# Mutating a nanobody against an Archaeoglobales phage protein

Target, a phage protein from Archaeoglobales: MSFEKILENKGTLVNLIQISKVDNQGYLEVQETVVQAKMIILPLKSEERQFWQEIGISKAEMKAYTDVDLKTGWQVEVDGKRYTIRAYENYGTYKKAILEAME

Starting nanobody: EVQLQESGGGLVQAGGSLRLSCAASGRTSIIDEMGWFRQAPGKEREFVAEIIWAISYTYYADSVKGRFTISRDNAKNTVYLQMNSLKPEDTAVYYCAAEAAAYLGTFYWGQGTQVTVSS

This is the structural model for those sequences.
Amino acid sequence: MSFEKILENKGTLVNLIQISKVDNQGYLEVQETVVQAKMIILPLKSEERQFWQEIGISKAEMKAYTDVDLKTGWQVEVDGKRYTIRAYENYGTYKKAILEAME
Amino acid sequence: EVQLQESGGGLVQAGGSLRLSCAASGRTSIIDEMGWFRQAPGKEREFVAEIIWAISYTYYADSVKGRFTISRDNAKNTVYLQMNSLKPEDTAVYYCAAEAAAYLGTFYWGQGTQVTVSS
């Protein structure tokens, strides 16, 4: 089964908050673009959370699988909760990301 | 750490079948995907197949699609590669690999098992 079909079957619709800095007449402004994306979001196991805590990502809670473009620092909103993308890797047909809960 | 042990390699005639096994031990709870790579003499290591069991995802190199099947026994922390309709071109050392979600892009590797397909 292709990753696209797995994502259709098991994915959740999320808000992907794309964050960039834009020069506006000499002022640096933060711009947010919200797009909808599909992701499979699963909780990290205790040992996985512990690893990320040890390297300074203290509130790592979720991992995500998706096929959309990602960038460290962008945010994912799902079920009223926001997460920051702290790390991701591109495996070709899919990406895997680590999501840290926002305070 | 995680240790991987391959088994099931050997000599087989073209058209035959083999099943490779890869048993994981150690900190296996942090592994969420495993796969198989192979390396023939004088060639670079190439991807064969992978499985991500949490999302029921399997993926195959084009050269093995329809002939090889990757599967998992969760109770034994073991992944299998069923290789059917073997060709001499499949001759290689087969390596098991595992990736933990905590270590994006970093793989643990087994020692390899030799598969030789005679014509």
């Amino acid at each position: 089964m292709s990753f696209e079909k797995i994502l259709e079957n098991k994915g959740t619709l999320v808000n992907l908050i794309q964050i960039s800095k834009v020069d506006n007449q000499g002022y640096l402004e933060v711009q947010e673009t919200v797009v909808q994306a599909k992701m499979i979001i699963l909780p990290l196991k205790s040992e996985e959370r512990q690893f990320w805590q040890e390297i300074g990502i203290s509130k790592a809670e979720m991992k995500a699988y998706t096929d959309v473009d990602l960038k460290t620092g962008w945010q994912v909103e799902v079920d009223g909760k926001r997460y920051t993308i702290r790390a991701y890797e591109n495996y070709g047909t899919y990406k895997k990301a680590i999501l840290e809960a926002m305070e | 750490e995680v240790q991987l042990q391959e088994s099931g390699g050997g000599l087989v005639q073209a058209g035959g079948s083999l099943r490779l096994s890869c048993a994981a031990s150690g900190r296996t709870s942090i592994i969420d995907e495993m796969g198989w790579f192979r390396q023939a003499p004088g060639k670079e290591r190439e991807f064969v197949a992978e499985i991500i069991w949490a999302i029921s995802y399997t993926y195959y190199a084009d050269s093995v699609k329809g002939r090889f099947t990757i599967s998992r026994d969760n109770a034994k922390n073991t992944v299998y590669l069923q290789m059917n309709s073997l060709k001499p071109e499949d001759t290689a050392v087969y390596y098991c690999a595992a990736e933990a979600a905590a270590y994006l892009g970093t793989f643990y590797w087994g020692q390899g098992t030799q598969v030789t397909v005679s014509s």

The target site mixes charged residues (K10, E47, E48, K63, K96) with nonpolar and aromatic ones (F3, I6, F51, Y65, Y91, Y94). The binder meets it with all three binding loops, CDR1, CDR2 and CDR3.

All structures and binding outcomes here are predictions, untested by experiment. Numbering runs sequentially along each chain, without an antibody scheme, and every mutation is in the binder.

## I52V

Q: Does I52V retain, exceed or fall short of the starting design's predicted binding?

A: It exceeds it and is kept. In CDR2, valine rests against target Y65 and Y94 just as isoleucine does, while binder R27 and I30 gain contact with target F51. The smaller side chain may let the binder settle more comfortably.

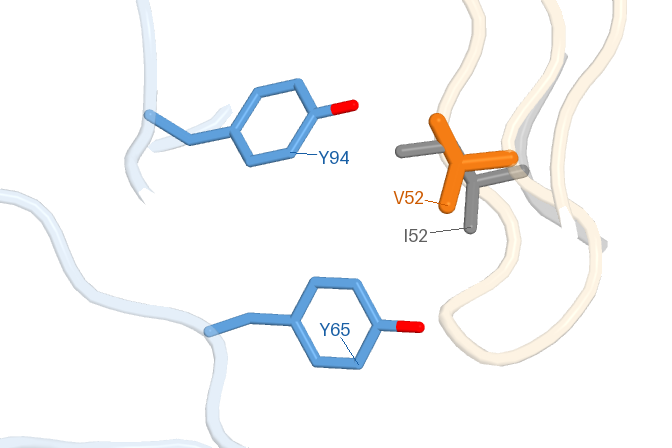
I52V beside target Y65 and Y94, with the old side chain gray, the new one orange and target residues blue. Here and below, any dashes link polar atoms that lie close in one sampled model; some don't hold up in repeat predictions, and the text doesn't count them.

## S56D, A102G and Y103L

Q: Do S56D, A102G and Y103L hurt predicted binding?

A: No, they help, and all are kept. In CDR2, S56D turns a hydrogen bond with target K10 into a salt bridge. The two CDR3 positions give up contact with target F51. The charge pair is a plausible benefit, but its effect is not isolated.

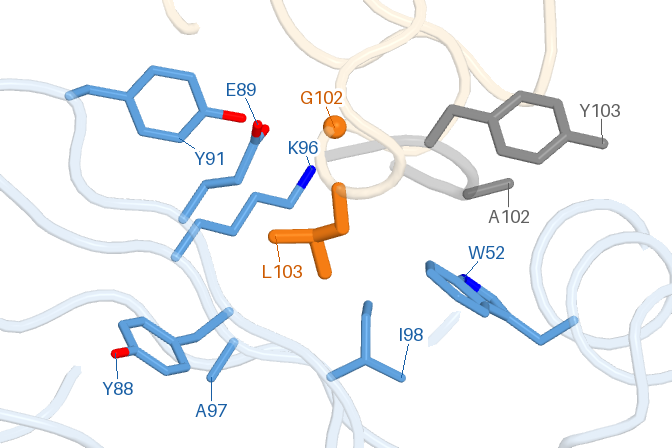
Y103L and A102G with target W52, Y88, E89 and K96.

## D32E, A54S and L104R

Q: What affinity change is expected from D32E, A54S and L104R?

A: A large decrease, with no reliable bound structure. Beforehand, binder D32 in CDR1 pairs with target K63 and K96 and hydrogen-bonds to target Y65, whereas binder A54 and L104 only graze the surface. Disturbing the aspartate's network is one possible cause.

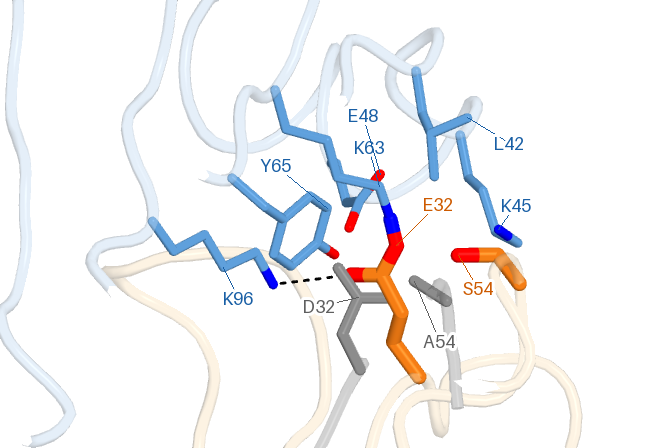
D32E and A54S with target K63, Y65 and K96.

## E33A, E99R and A101P

Q: How does the E33A, E99R, A101P mutant compare with the best design so far?

A: It is predicted to outperform it and is carried forward. In CDR3, proline lies against target F51 and W52, a nonpolar ring meeting aromatic ones where alanine makes little contact. Binder R99 stays against target Y91 without glutamate's hydrogen bond. E33A removes a salt bridge to target K96, so that pair appears dispensable in this combination.

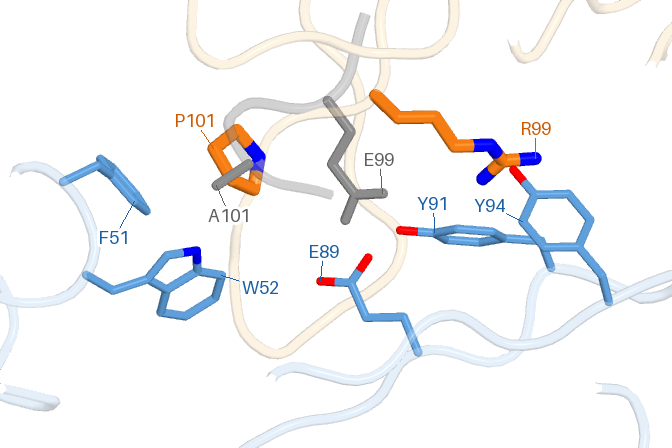
A101P and E99R with target F51, W52 and Y91.

## R99V, P101A and G102L

Q: Do R99V, P101A and G102L bring a gain in affinity?

A: No, predicted affinity drops sharply. Binder V99 still meets target Y91, but P101A loses target W52. Binder L102 reaches target W52, A87, Y88, E89, K96 and I98, so broader contact is no guarantee of improvement. Replacing both proline and glycine may change the shape CDR3 prefers.

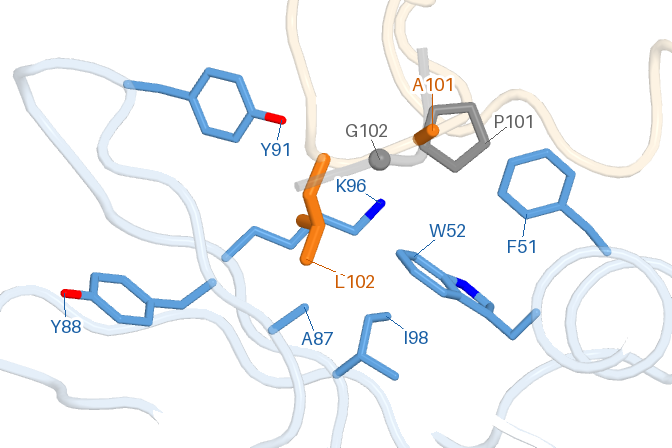
G102L and P101A with target F51, W52, A87 and I98.

## D32E

Q: Is D32E alone bad news for binding?

A: Yes, predicted binding suffers. Glutamate keeps the salt bridge to target K96 but loses the one to target K63 and the hydrogen bond to target Y65. The charge is unchanged, suggesting that the longer side chain fits these partners poorly.

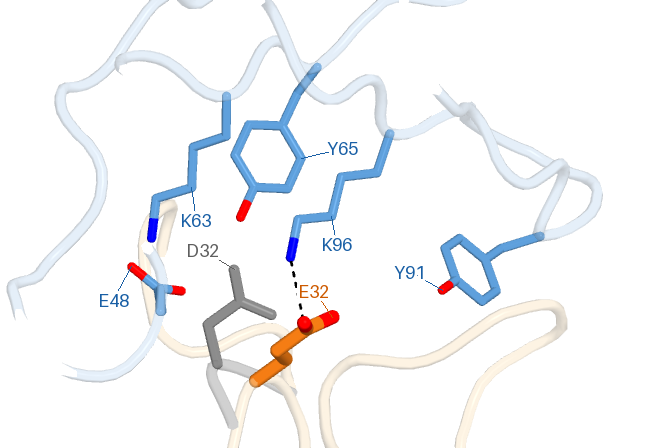
D32E with target E48, K63, Y65 and K96.

## D32E, A54S and L104R on the updated design

Q: Does the D32E, A54S, L104R mutant now retain, exceed or fall short of the binding of the best design so far?

A: It is predicted to fall short. Binder E32 again keeps only the bridge to target K96. Binder S54 adds a hydrogen bond to target K63 and contact with target Y65, while binder R104, like leucine, just brushes target E89. The serine apparently cannot make up for the missing aspartate.

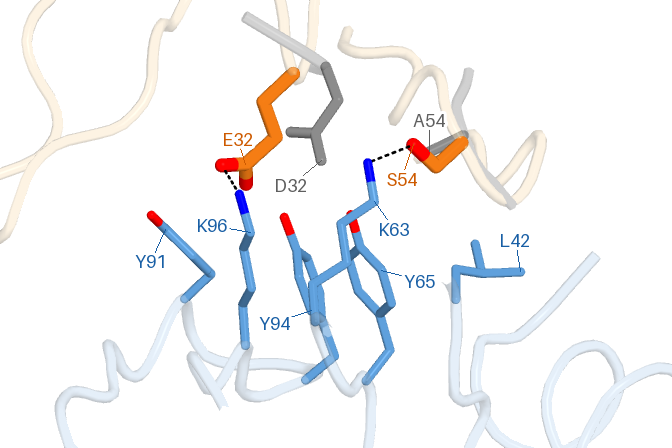
D32E and A54S with target L42, K63, Y65 and K96.

## Y59N

Q: Does Y59N hurt binding?

A: No, predicted binding is essentially unchanged, and the mutation is not kept. The CDR2 tyrosine lies against target T93 and Y94, whereas asparagine scarcely reaches T93. A new hydrogen bond from binder R99 to target Y94 may offset the loss.

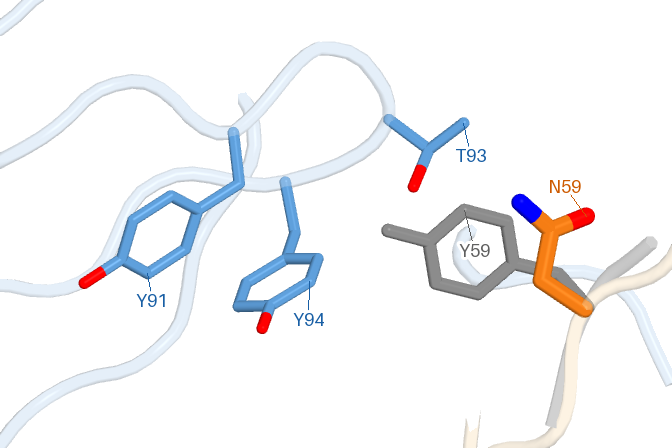
Y59N with target Y91, T93 and Y94.

## Y57W and R99Y

Q: What affinity change is expected from Y57W and R99Y?

A: An increase, and both are kept. In CDR2, tryptophan preserves contact with target S2, F3, I6 and Y94, trading a hydrogen bond to target T93 for one to the backbone of target M1. Binder Y99 touches target Y94 as well as Y91, and binder E50 now hydrogen-bonds to target T93. Broad rings probably suit these aromatic patches, though neither mutation is tested alone.

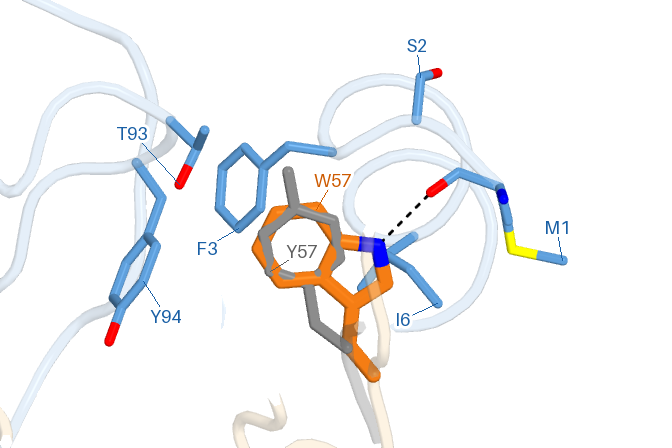
Y57W with target M1, S2, F3, I6 and Y94.

## S29D, A33E and W57Y

Q: How does the S29D, A33E, W57Y mutant compare with the best design so far?

A: It is predicted to underperform badly, and no dependable complex emerges. S29D puts a negative charge where serine touches target E47, which could cause repulsion. The other two mutations restore starting residues, and their share of the loss is unknown.

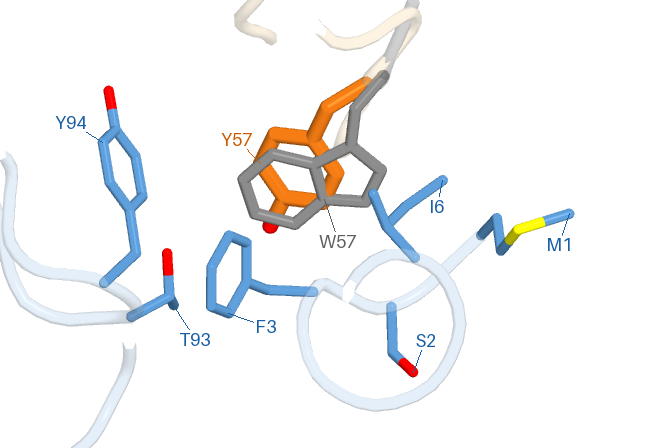
W57Y with target M1, F3, I6 and Y94.

## Y59I

Q: Is Y59I a gain-of-affinity mutation?

A: No, it greatly reduces predicted affinity. Tyrosine here meets target S2 and T93, while isoleucine makes no lasting contact, and binder E50 shifts its hydrogen bond from target T93 to Y94. Since asparagine is tolerated in an earlier design, losing the ring is an incomplete explanation. Isoleucine's branched shape or the changed neighbors may matter.

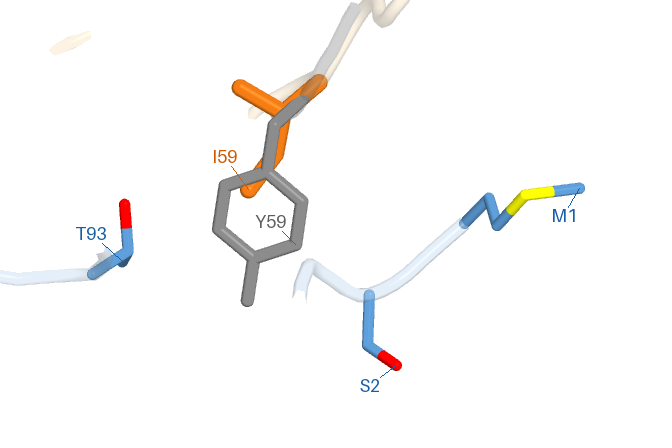
Y59I with target M1, S2 and T93.

## S29N and F107W

Q: Are S29N and F107W bad news for binding?

A: Yes, predicted binding suffers heavily. Binder N29 stays against target E47 and adds hydrogen bonds to it and to target K45. In CDR3, however, tryptophan loses phenylalanine's contact with target Y91, and binder E50 also leaves target T93. The larger ring may not fit, though either mutation could be responsible.

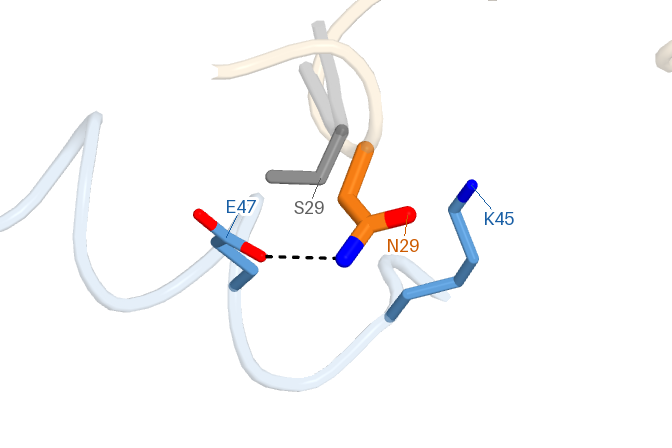
S29N with target K45 and E47.

## V52K and F107Y

Q: Does the V52K, F107Y mutant retain, exceed or fall short of the binding of the best design so far?

A: It falls far short in the prediction, with no convincing placement on the target. Lysine brings length and charge to valine's spot against target Y65 and Y94, a likely mismatch. F107Y also adds a hydroxyl to the ring that meets target Y91.

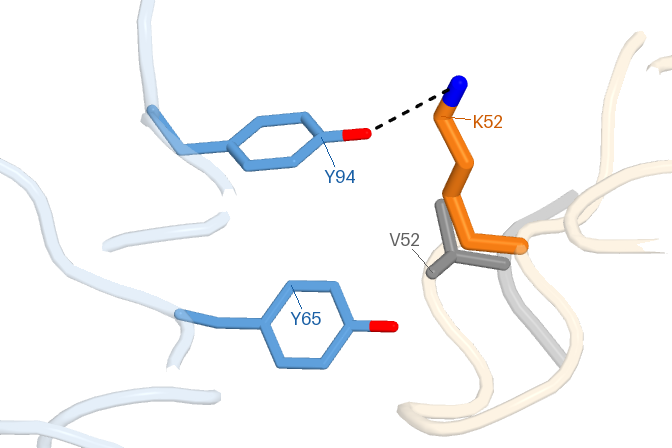
V52K with target Y65 and Y94.

## V52R, Y59F and L103Y

Q: Do V52R, Y59F and L103Y hurt predicted binding?

A: Yes, severely, leaving the bound arrangement uncertain. Arginine may crowd target Y65 and Y94. Y59F removes a hydroxyl from the ring beside target S2 and T93, and L103Y enlarges a side chain that now rests on target W52 and A87. Any of these could contribute.

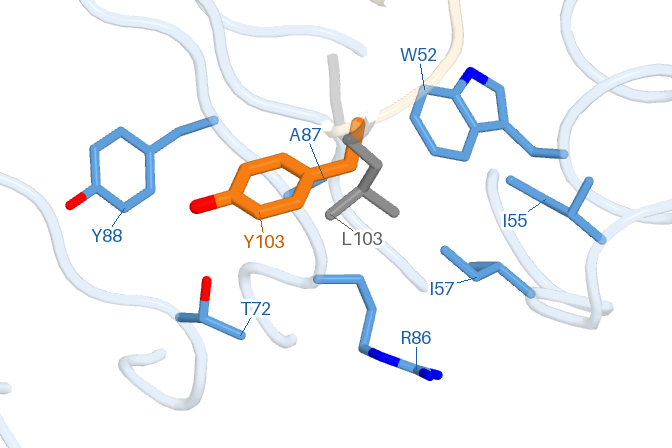
L103Y with target W52, I55, R86 and A87.

## V52M and G105F

Q: What affinity change is expected from V52M and G105F?

A: A large decrease, without a trustworthy model of the complex. Methionine is uncharged, so length alone may be a problem against target Y65 and Y94. However, G105F also puts a bulky ring on a CDR3 glycine that skims target E89, which could distort the loop.

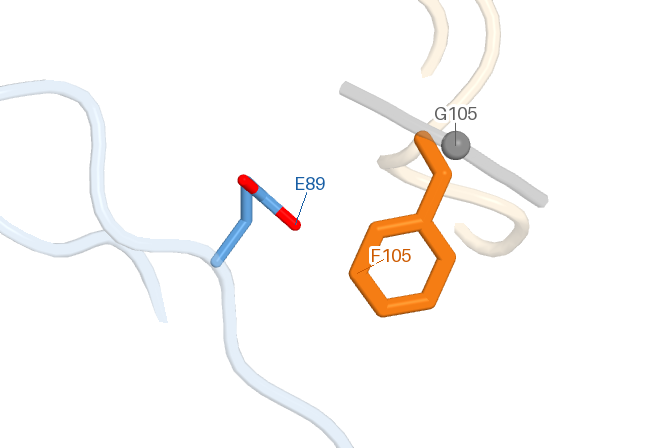
G105F with target E89.

## R27F, G102A and L104I

Q: How does the R27F, G102A, L104I mutant compare with the best design so far?

A: It is predicted to roughly match it and is not adopted. Binder positions 27 and 104 both keep contact with target F51. R27F loses a salt bridge to target E54, while the methyl group of binder A102 reaches target A87 and Y88. These changes may cancel, or each may matter little.

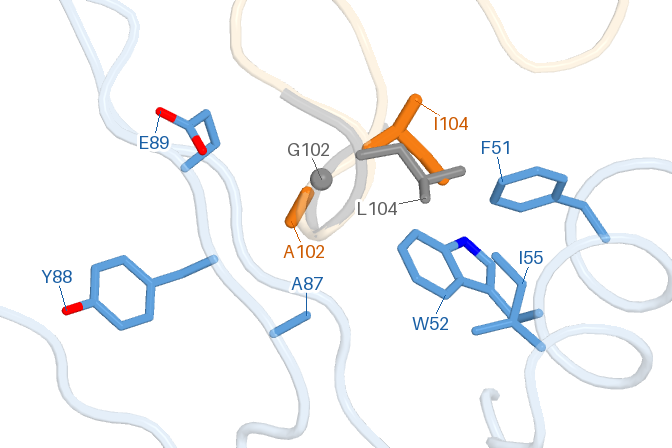
G102A and L104I with target F51, A87 and Y88.

## D32M

Q: Is D32M a gain-of-affinity mutation?

A: No, predicted affinity falls steeply, and the binder cannot be placed reliably. Methionine cannot reproduce aspartate's salt bridges to target K63 and K96 and is a poor hydrogen-bond partner for target Y65. Those interactions seem to outweigh any repulsion from nearby target E48.

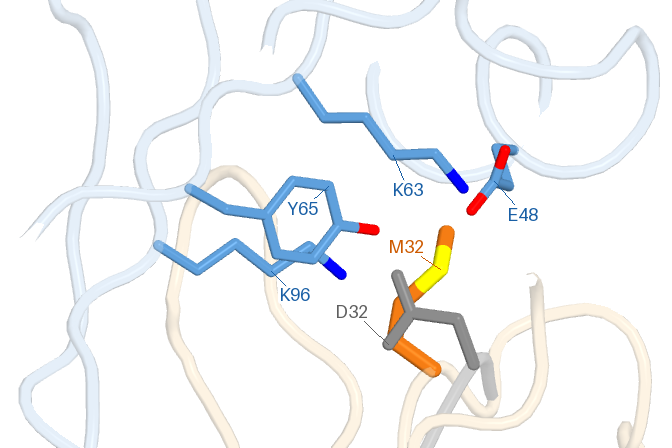
D32M laid onto the earlier design's pose, with target E48, K63, Y65 and K96.

## W57Y and Y99E

Q: Are W57Y and Y99E bad news for binding?

A: Yes, predicted binding weakens. Binder Y57 hydrogen-bonds to target T93 instead of M1, and binder E50 loses its hold on target T93. Binder E99 gains a hydrogen bond to target Y91 and a salt bridge to target K96 but leaves target Y94. The polar gains appear to be worth less than the larger aromatic surfaces.

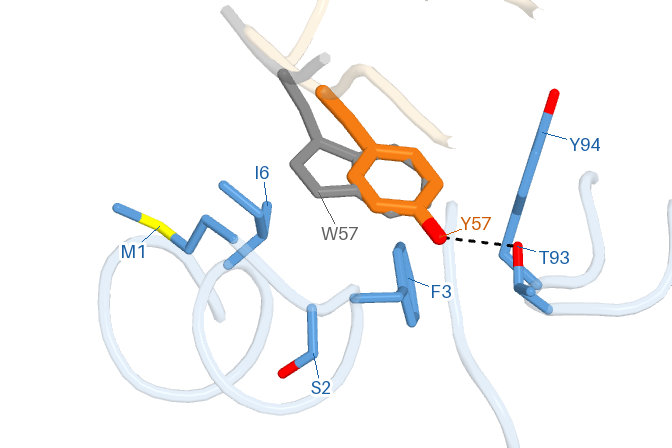
W57Y with target M1, F3, T93 and Y94.

## Y59R, Y99R and G105R

Q: Does the Y59R, Y99R, G105R mutant retain, exceed or fall short of the binding of the best design so far?

A: It is predicted to fall far short. Binder R59 and R105 find no stable partners, while binder R99 keeps target Y91 and swaps packing against target Y94 for a hydrogen bond. Binder D32 also loses its bridge to target K63. So much added positive charge may be unwelcome near the site's lysines.

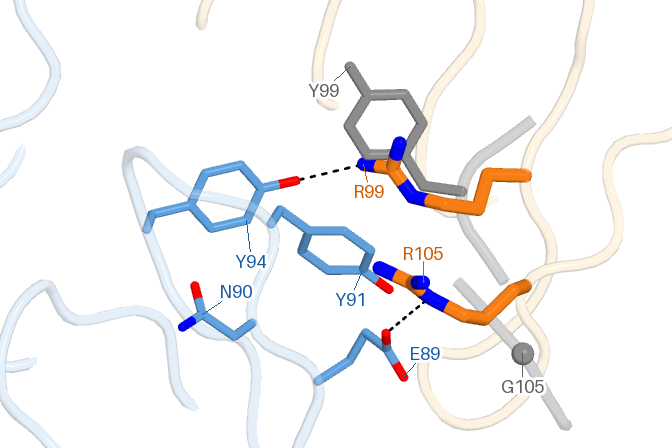
Y99R and G105R with target E89, Y91 and Y94.

## The resulting design

The best design overall carries E33A, I52V, S56D, Y57W, E99Y, A101P, A102G and Y103L. It is predicted to bind far better than the starting nanobody, with a confidently modelled interface.

Its sequence: EVQLQESGGGLVQAGGSLRLSCAASGRTSIIDAMGWFRQAPGKEREFVAEIVWAIDWTYYADSVKGRFTISRDNAKNTVYLQMNSLKPEDTAVYYCAAYAPGLLGTFYWGQGTQVTVSS

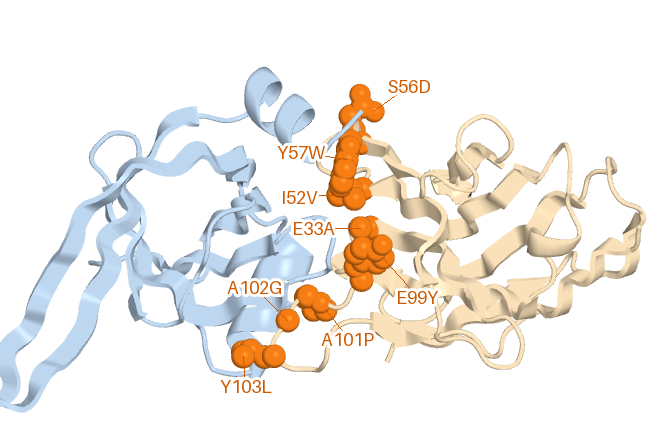
The whole final complex, with the target pale blue, the binder pale orange and side chains that differ from the start as orange spheres.

## What this target wants from a binder

The clearest evidence comes from single mutations. The predictions favor aspartate at binder position 32, where it joins target K63, K96 and Y65, and a compact valine at binder position 52, against target Y65 and Y94.

Grouped mutations give less certain support to aspartate at binder position 56 for target K10, tryptophan at 57 for the target's N-terminal patch, and tyrosine at 99 for target Y91 and Y94. They also favor binder P101, G102 and L103 near target F51 and W52. In this setting, binder Y59 is worth keeping, and probably binder F107.

The predictions disfavor glutamate or methionine at binder position 32 and isoleucine at 59. Long side chains at 52 and bulky ones at 105 also fare badly, though they appear only alongside other mutations. Extra contacts elsewhere are not expected to help if the central ones are lost.